Target, an acyl carrier protein from Streptomyces: MDATNRDVVSKAIGQYISENFLDGSDVSELAPDTPLVEWGVLSSMNTSLLLAYIQSDLGVAVPPTHLTARNFADLDAITDLVHTLATEAA

Starting antibody Fv: VH: QVQLQQSGDDLVKPGASVKLSCKASGYTFTSRAMDWIKQRPGQGLEWIGRINPKNGETYYNEIFKGKATLTVDISSSTAYIQLSSLSSEDSAVYFCARILGKGGILDYWGQGTSVTVSS VL: DIQMTQSPASLSASVGETVTITCRTSGDEENDVAWYQQKQGKSPQLLVYNALLLEDGVPSRFSGSGSVTQYTLKISSLQPEDFGNYYCQHTNRYSSTFGGGTKVEIK

Modelled complex:
Amino acid sequence: MDATNRDVVSKAIGQYISENFLDGSDVSELAPDTPLVEWGVLSSMNTSLLLAYIQSDLGVAVPPTHLTARNFADLDAITDLVHTLATEAA
Amino acid sequence: QVQLQQSGDDLVKPGASVKLSCKASGYTFTSRAMDWIKQRPGQGLEWIGRINPKNGETYYNEIFKGKATLTVDISSSTAYIQLSSLSSEDSAVYFCARILGKGGILDYWGQGTSVTVSS
Amino acid sequence: DIQMTQSPASLSASVGETVTITCRTSGDEENDVAWYQQKQGKSPQLLVYNALLLEDGVPSRFSGSGSVTQYTLKISSLQPEDFGNYYCQHTNRYSSTFGGGTKVEIK
Repeated sequence: MDATNRDVVSKAIGQYISENFLDGSDVSELAPDTPLVEWGVLSSMNTSLLLAYIQSDLGVAVPPTHLTARNFADLDAITDLVHTLATEAA
Repeated sequence: QVQLQQSGDDLVKPGASVKLSCKASGYTFTSRAMDWIKQRPGQGLEWIGRINPKNGETYYNEIFKGKATLTVDISSSTAYIQLSSLSSEDSAVYFCARILGKGGILDYWGQGTSVTVSS
Repeated sequence: DIQMTQSPASLSASVGETVTITCRTSGDEENDVAWYQQKQGKSPQLLVYNALLLEDGVPSRFSGSGSVTQYTLKISSLQPEDFGNYYCQHTNRYSSTFGGGTKVEIK
């Protein structure tokens, strides 16, 4: 999976979140700016699962210094983070 | 800007009751649950209970059942805690705090209200 | 009932040192973990939520880690303003439990 292509990253992460994390949340359909924590999409467990997915499927390890509320606020923020890290590693 | 403004400190007699308030602003009051937390002088944090302002649903730490009663007034965006049968062990700072999301993580805290029970 | 055991109860460290605070839970329930800082005479402030995520405005020298039954708050390169009390919280929709707290003294 080409993590240096932002559209590929956005689609992959958005699909993963939509398929696995929307049950039990206030969200029925994910938008790029949907607040993930405030609307119950990300929890302690789901955040860890998302990081594992990003590493296994996109090949990007997120450093602890980047685990911030701002970087994980919504799909756009996560996409920007992952895309930036992927392009810096290339 | 989210704010939780708590009522002023109280000096009360043993055996009395006190009702503390927490006025919320800067967000839709019914969109988030609220917790109350006790802290005795020099001690840690003790969770008292939670109230969901949308439906009035409450959850209590077992040790505060019969001691604390949580209520809300939606029209004034205010949460309340009533403490009954006060004793010296009830002398503490009481905080209200807003819940982030659907769990119980507390993103905004009031300034605290000190209750002193004097003999 | 979920028990939270926080350690150490207190520590002293020099400016520039790295310290670690640990919380252990007795269960494996699906719950959220948070960390709070409380300076003397002030309200607690959220540092870390979802076990891992730094709240806005929290310096990057703070980090949360752990899962399931063991959680850690790490403070790298301690600063004088980091003096205070730290609390872990284990919580869900219905209940909450705080750890016993850790007093961090700088000297």

Binder residues carry the prefix H: or L: for the heavy or light chain and are numbered sequentially along each chain. Target residues have no prefix.

The site spans helices and loops. At the start, the heavy chain forms salt bridges with Asp26 and Glu38 and touches Val37. CDR-L1 hydrogen-bonds to Ser44, while CDR-L2 reaches from Leu42 and Thr47 to the stretch between Leu67 and Phe72. All structures and outcomes here come from comparing computed models, and none is measured.

## Step 1

Q: What does L:Leu53 to Ile do in CDR-L2?

A: Predicted affinity increases. Leucine rests against Thr47, Leu67 and Phe72, and isoleucine keeps these contacts while adding Thr68 and Ala69. Both are hydrophobic and equal in size, so branching nearer the backbone probably fits this patch better. The mutation is kept.

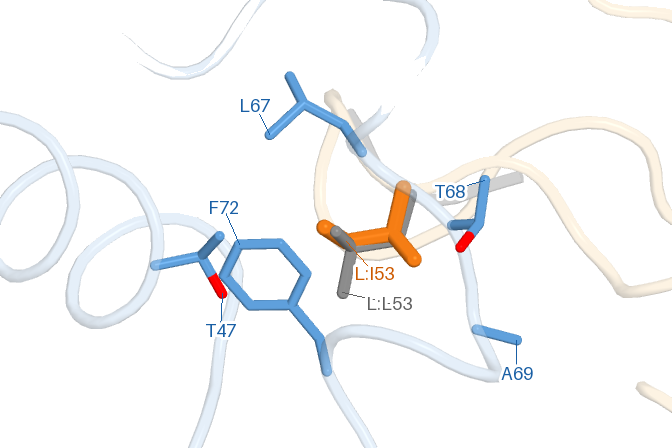
L:Leu53 to Ile, with the old side chain gray, the new one orange, and target residues Thr47, Leu67, Thr68, Ala69 and Phe72 blue. Throughout, dashed lines are the polar contacts of just the one model drawn; the text goes by what most predictions agree on, which may be fewer bonds.

## Step 2

Q: What follows from L:Ala51 to Ser with L:Ile53 to Val, both in CDR-L2?

A: The modelled interface deteriorates sharply, and both mutations are dropped. Serine, like alanine, only grazes Ser44. Valine retains just Thr68 from isoleucine's patch, although L:Leu52 now leans on Leu67. The shorter side chain is the likely cause, but it is not tested alone.

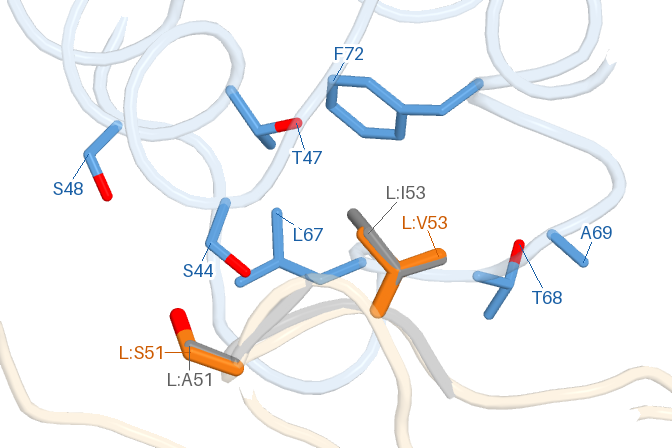
L:Ile53 to Val and L:Ala51 to Ser, near Ser44, Thr47, Leu67, Thr68 and Phe72.

## Step 3

Q: How do H:Arg32 to Tyr in CDR-H1 and L:Leu52 to Phe in CDR-L2 fare?

A: Predicted affinity stays about the same, and neither is kept. Tyrosine gives up the salt bridge to Glu38, while phenylalanine settles against Thr47 and Ser48, which leucine hardly reaches. H:Leu100 also gains contact with Glu38, and the L:Ala51 backbone bonds to Ser44. The gains may offset the loss.

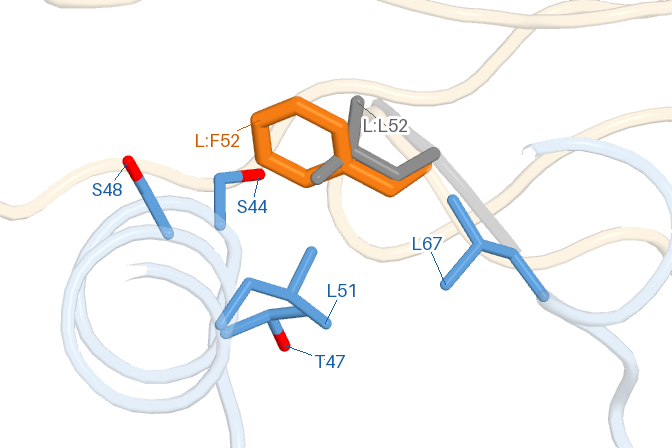
L:Leu52 to Phe, beside Thr47, Ser48, Leu51 and Leu67.

## Step 4

Q: What happens with L:Ile53 to Asp?

A: There is a large decrease in predicted affinity, so isoleucine stays. The antibody can no longer be placed reliably on the target, leaving its new contacts unknown. Burying a charge against nonpolar Leu67 and Phe72 would plausibly be costly.

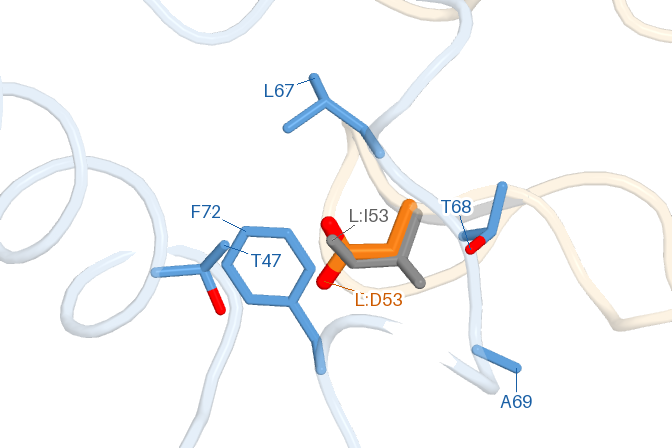
L:Ile53 to Asp, laid onto the earlier design's pose, with Thr47, Leu67, Thr68, Ala69 and Phe72.

## Step 5

Q: What about H:Ile99 to Ala in CDR-H3, together with L:Ile53 to Leu?

A: The modelled interface deteriorates, and the pair is discarded. Neither residue at H:99 touches the target consistently. Leucine lacks isoleucine's contact with Ala69, and H:Lys102 loses its contact with Gly40. The result agrees with step 1, though the alanine may contribute.

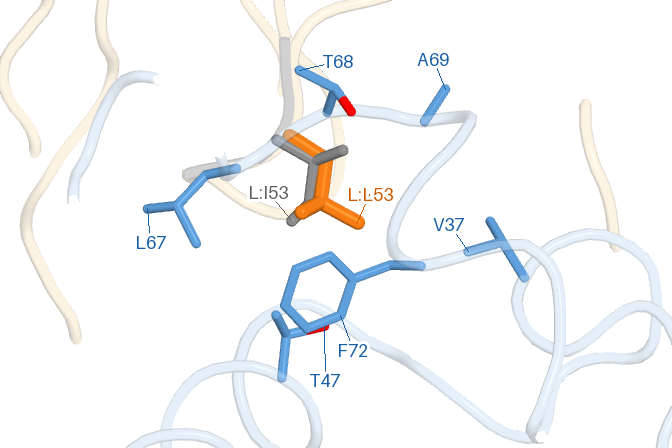
L:Ile53 to Leu, among Thr47, Leu67, Thr68, Ala69 and Phe72.

## Step 6

Q: What comes of H:Asn52 to Asp in CDR-H2 and H:Leu100 to Tyr in CDR-H3?

A: The modelled interface improves, and both join the best design so far. H:52 has no stable target contact before or after. Leucine at H:100 covers only Val37, whereas tyrosine extends over Glu38 too. Its broad ring may explain the gain, but the two effects cannot be separated.

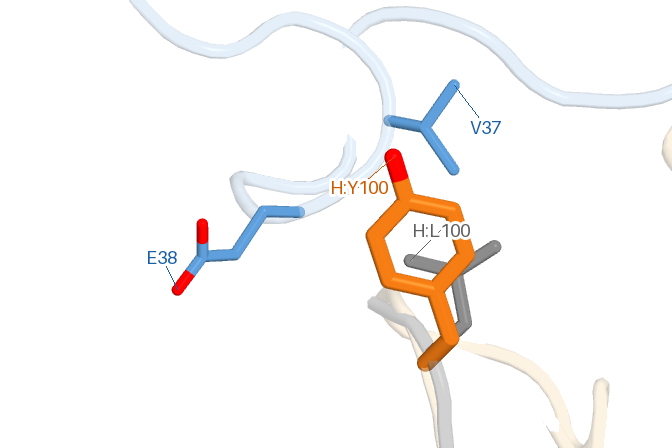
H:Leu100 to Tyr, next to Val37 and Glu38.

## Step 7

Q: How does the design respond to L:Val33 to Asn in CDR-L1?

A: Predicted affinity is essentially unchanged, and valine is retained. Both residues bond to Ser44 through their backbone, which may be why the side chain matters little. L:Asp32 loses a hydrogen bond to Ser44 but meets Ser43, L:Asn50 gains a bond to the Leu42 backbone, and H:Lys102 reaches Trp39.

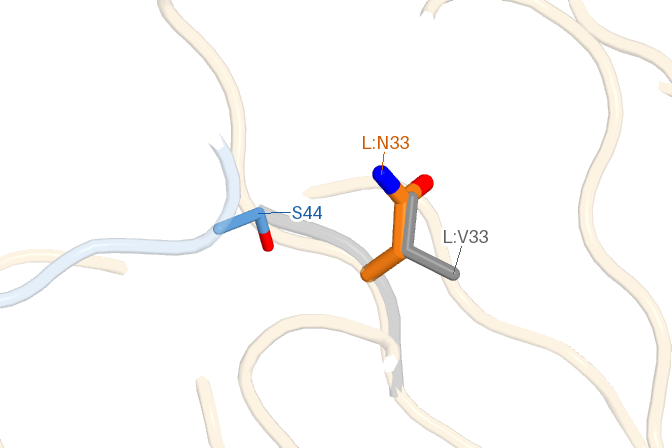
L:Val33 to Asn, beside Ser44.

## Step 8

Q: What is the effect of the framework mutation L:Tyr49 to Thr, combined with L:Ile53 to Val?

A: Predicted affinity decreases steeply, and neither is carried forward. Beforehand, tyrosine lies against Val37 and Ala69, and isoleucine against Thr47, Leu67, Thr68 and Phe72. Afterwards, no dependable binding arrangement emerges. Shrinking both side chains probably removes too much packing surface.

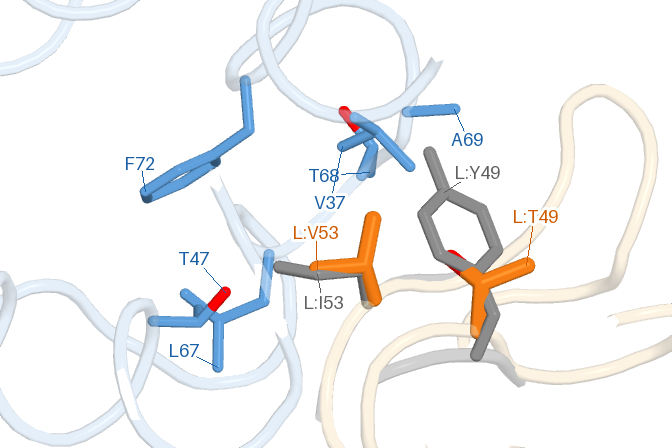
L:Ile53 to Val and L:Tyr49 to Thr, with Val37, Thr47, Leu67, Ala69 and Phe72.

## Step 9

Q: Where do L:Asn31 to Gly in CDR-L1 and L:Thr91 to Gly in CDR-L3 lead?

A: Together they increase predicted affinity, and both are kept. Their own contacts do not explain it: L:31 still only brushes Ser44, and L:91 still has no lasting contact. Nearby, L:Asp32 gains contact with Ser43 and L:Asn50 bonds to the Leu42 backbone. Glycine's flexibility may let the loops settle differently.

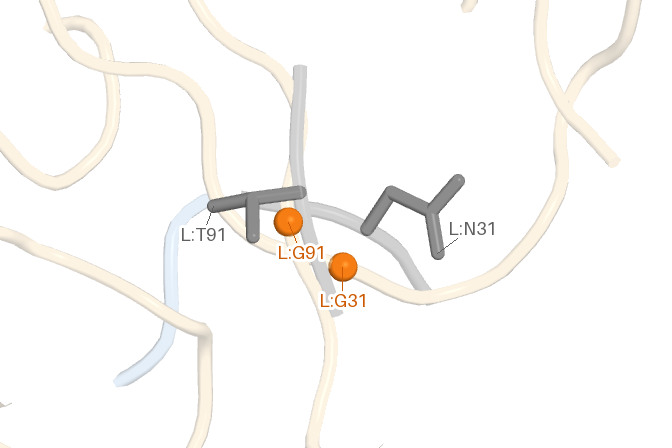
L:Asn31 to Gly and L:Thr91 to Gly, with no target residue close enough to draw.

## Step 10

Q: What do H:Arg32 to Tyr and H:Tyr100 to Phe do together?

A: Predicted affinity decreases, so the best design so far stands. Phenylalanine still covers Val37 and Glu38, but the salt bridge from H:32 to Glu38 becomes a hydrogen bond. The light chain also shifts: L:Leu52 takes over Thr47 from L:Ile53, L:Asp56 bonds to the Arg70 backbone, and CDR-L1 loses contacts at Ser43 and Ser44. The lost charge pair or the missing hydroxyl at H:100 could be responsible.

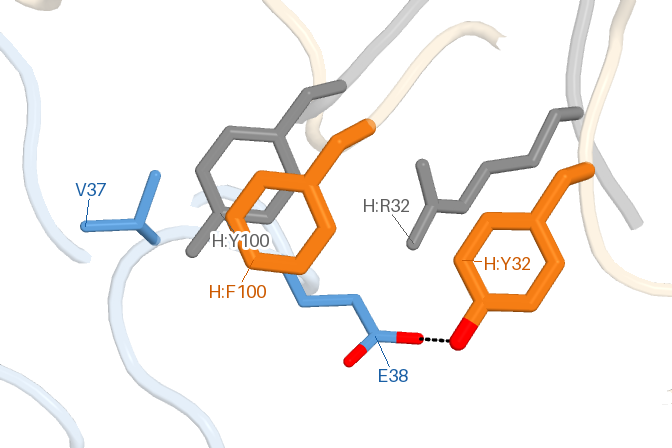
H:Tyr100 to Phe and H:Arg32 to Tyr, near Val37 and Glu38.

## Step 11

Q: What does L:Leu52 to Gln bring?

A: The modelled interface holds about level, and the mutation is not adopted. Leucine skims Thr47, Ser48, Leu51 and Leu67, while glutamine hydrogen-bonds to Ser48 and rests on Leu67. The new bond may only repay the cost of taking the amide out of water.

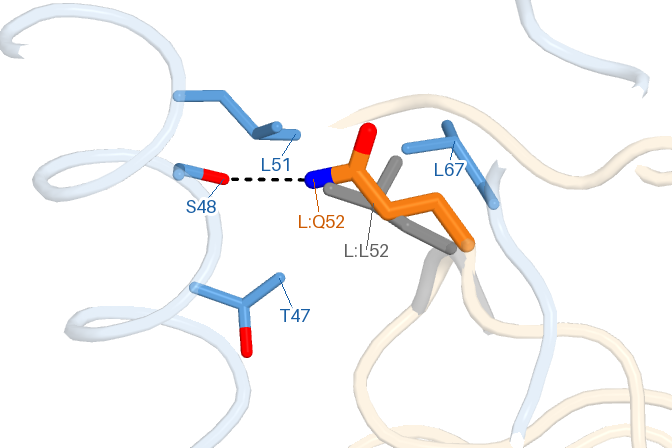
L:Leu52 to Gln, with Thr47, Ser48, Leu51 and Leu67.

## Step 12

Q: How do H:Arg32 to Gly and L:Tyr49 to Trp turn out?

A: The modelled interface deteriorates greatly, and both are rejected. Glycine loses arginine's packing and salt bridge with Glu38, while tryptophan touches Val37 and Ala69 as tyrosine does. The salt bridge alone may not explain this, since step 3 loses it without net harm. Removing the whole side chain, or accommodating the larger ring, may add to the cost.

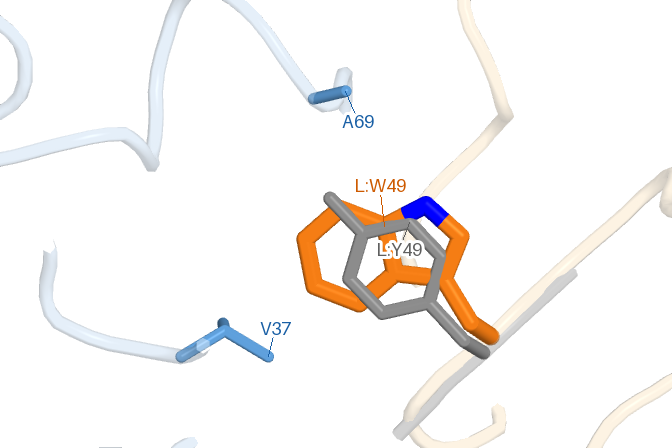
L:Tyr49 to Trp, beside Val37 and Ala69.

## Step 13

Q: What results from H:Ile105 to Phe in CDR-H3 with L:Leu52 to Val?

A: A large decrease in predicted affinity follows, and neither is retained. Phenylalanine loses isoleucine's faint contact with Val37, while valine sits against Leu67. CDR-L1 loses contacts at Ser43 and Ser44, and L:Ile53 leaves Thr47, as other binder residues reach Gly24, Thr65 and Arg70. This suggests a shifted fit, which either mutation could cause.

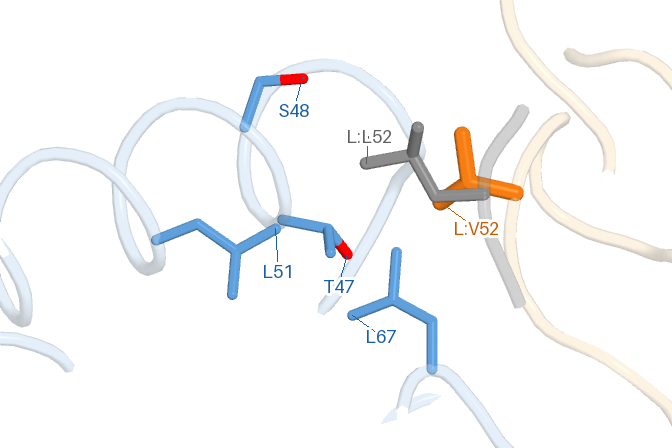
L:Leu52 to Val, near Thr47, Ser48, Leu51 and Leu67.

## Step 14

Q: What happens with H:Gly101 to Lys in CDR-H3 and L:Asp32 to His in CDR-L1?

A: The modelled interface deteriorates severely, and the pair is dropped. Glycine lies just within reach of Val37 and Glu38, while aspartate touches Ser43 and hydrogen-bonds to Ser44 and its backbone. The variant has no trustworthy placement. Lysine may crowd the interface, histidine may disrupt the Ser44 bonds, or both.

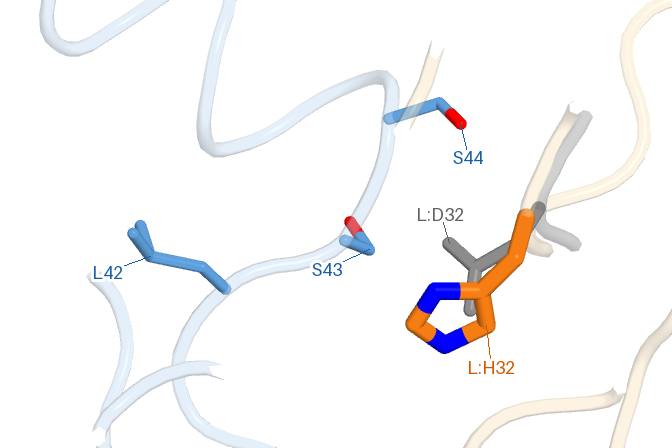
L:Asp32 to His, with Leu42, Ser43 and Ser44.

## Step 15

Q: What comes of L:Tyr49 to Ile together with L:Leu54 to Ile in CDR-L2?

A: Predicted affinity barely moves, and neither is kept. L:54 preserves its backbone bonds to Leu67 and Ala69 and adds packing against Leu67. L:49 loses Ala69 and most of its hold on Val37, which L:Ile53 now reaches. Some contacts with Ser43 and Ser44 disappear as others form with Thr47 and Arg70, so the changes may balance.

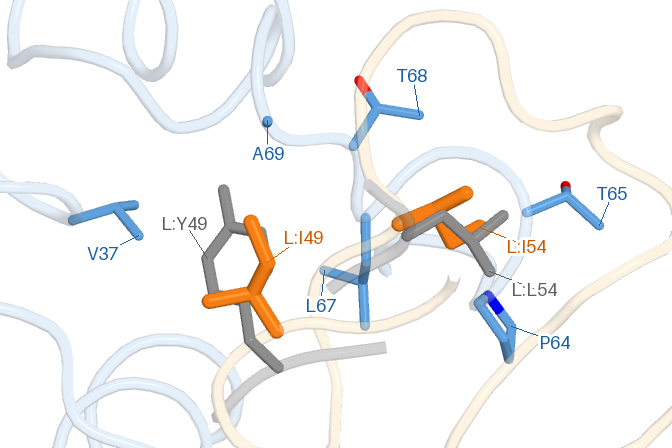
L:Leu54 to Ile and L:Tyr49 to Ile, near Val37, Leu67, Thr68 and Ala69.

## The resulting design

The overall best is the design from step 9, whose modelled interface is confident and greatly improved over the start. It carries L:Leu53 to Ile, H:Asn52 to Asp, H:Leu100 to Tyr, L:Asn31 to Gly and L:Thr91 to Gly.

Final sequence: VH: QVQLQQSGDDLVKPGASVKLSCKASGYTFTSRAMDWIKQRPGQGLEWIGRIDPKNGETYYNEIFKGKATLTVDISSSTAYIQLSSLSSEDSAVYFCARIYGKGGILDYWGQGTSVTVSS VL: DIQMTQSPASLSASVGETVTITCRTSGDEEGDVAWYQQKQGKSPQLLVYNALILEDGVPSRFSGSGSVTQYTLKISSLQPEDFGNYYCQHGNRYSSTFGGGTKVEIK

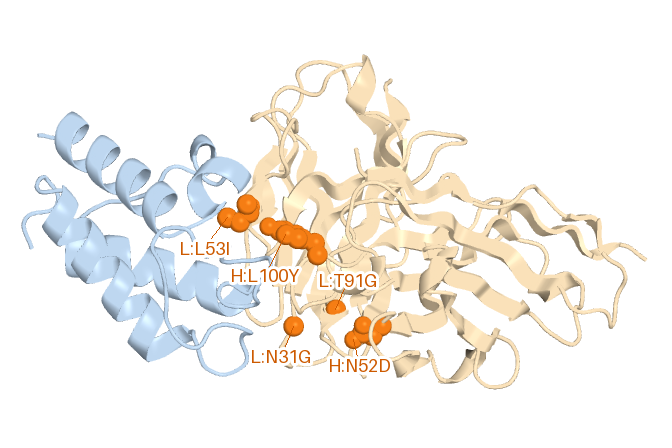
The whole final complex, with the target pale blue, the binder pale orange and the side chains that differ from the start as orange spheres.

## What this target wants

The predictions favor isoleucine at L:53, filling the patch formed by Thr47, Leu67, Thr68, Ala69 and Phe72. Beside it, L:Tyr49 covers Val37 and Ala69, while the small polar side chains of L:Asp32 and L:Asn50 engage Leu42 to Ser44. L:33 and L:54 bond through their backbones and appear more tolerant, and L:52 accepts glutamine without benefit.

On the heavy chain, the favored design has tyrosine at H:100 over Val37 and Glu38, with positive H:Arg32 and H:Lys102 facing Glu38 and Asp26. That tyrosine is supported only together with H:Asp52, and the glycines at L:31 and L:91 only as a pair.

The predictions disfavor aspartate at L:53, and probably the shorter valine too. They also suggest caution over stripping the side chain from H:32, replacing L:Asp32, or adding bulk at L:49, H:101 or H:105, though each of these is seen only alongside another mutation.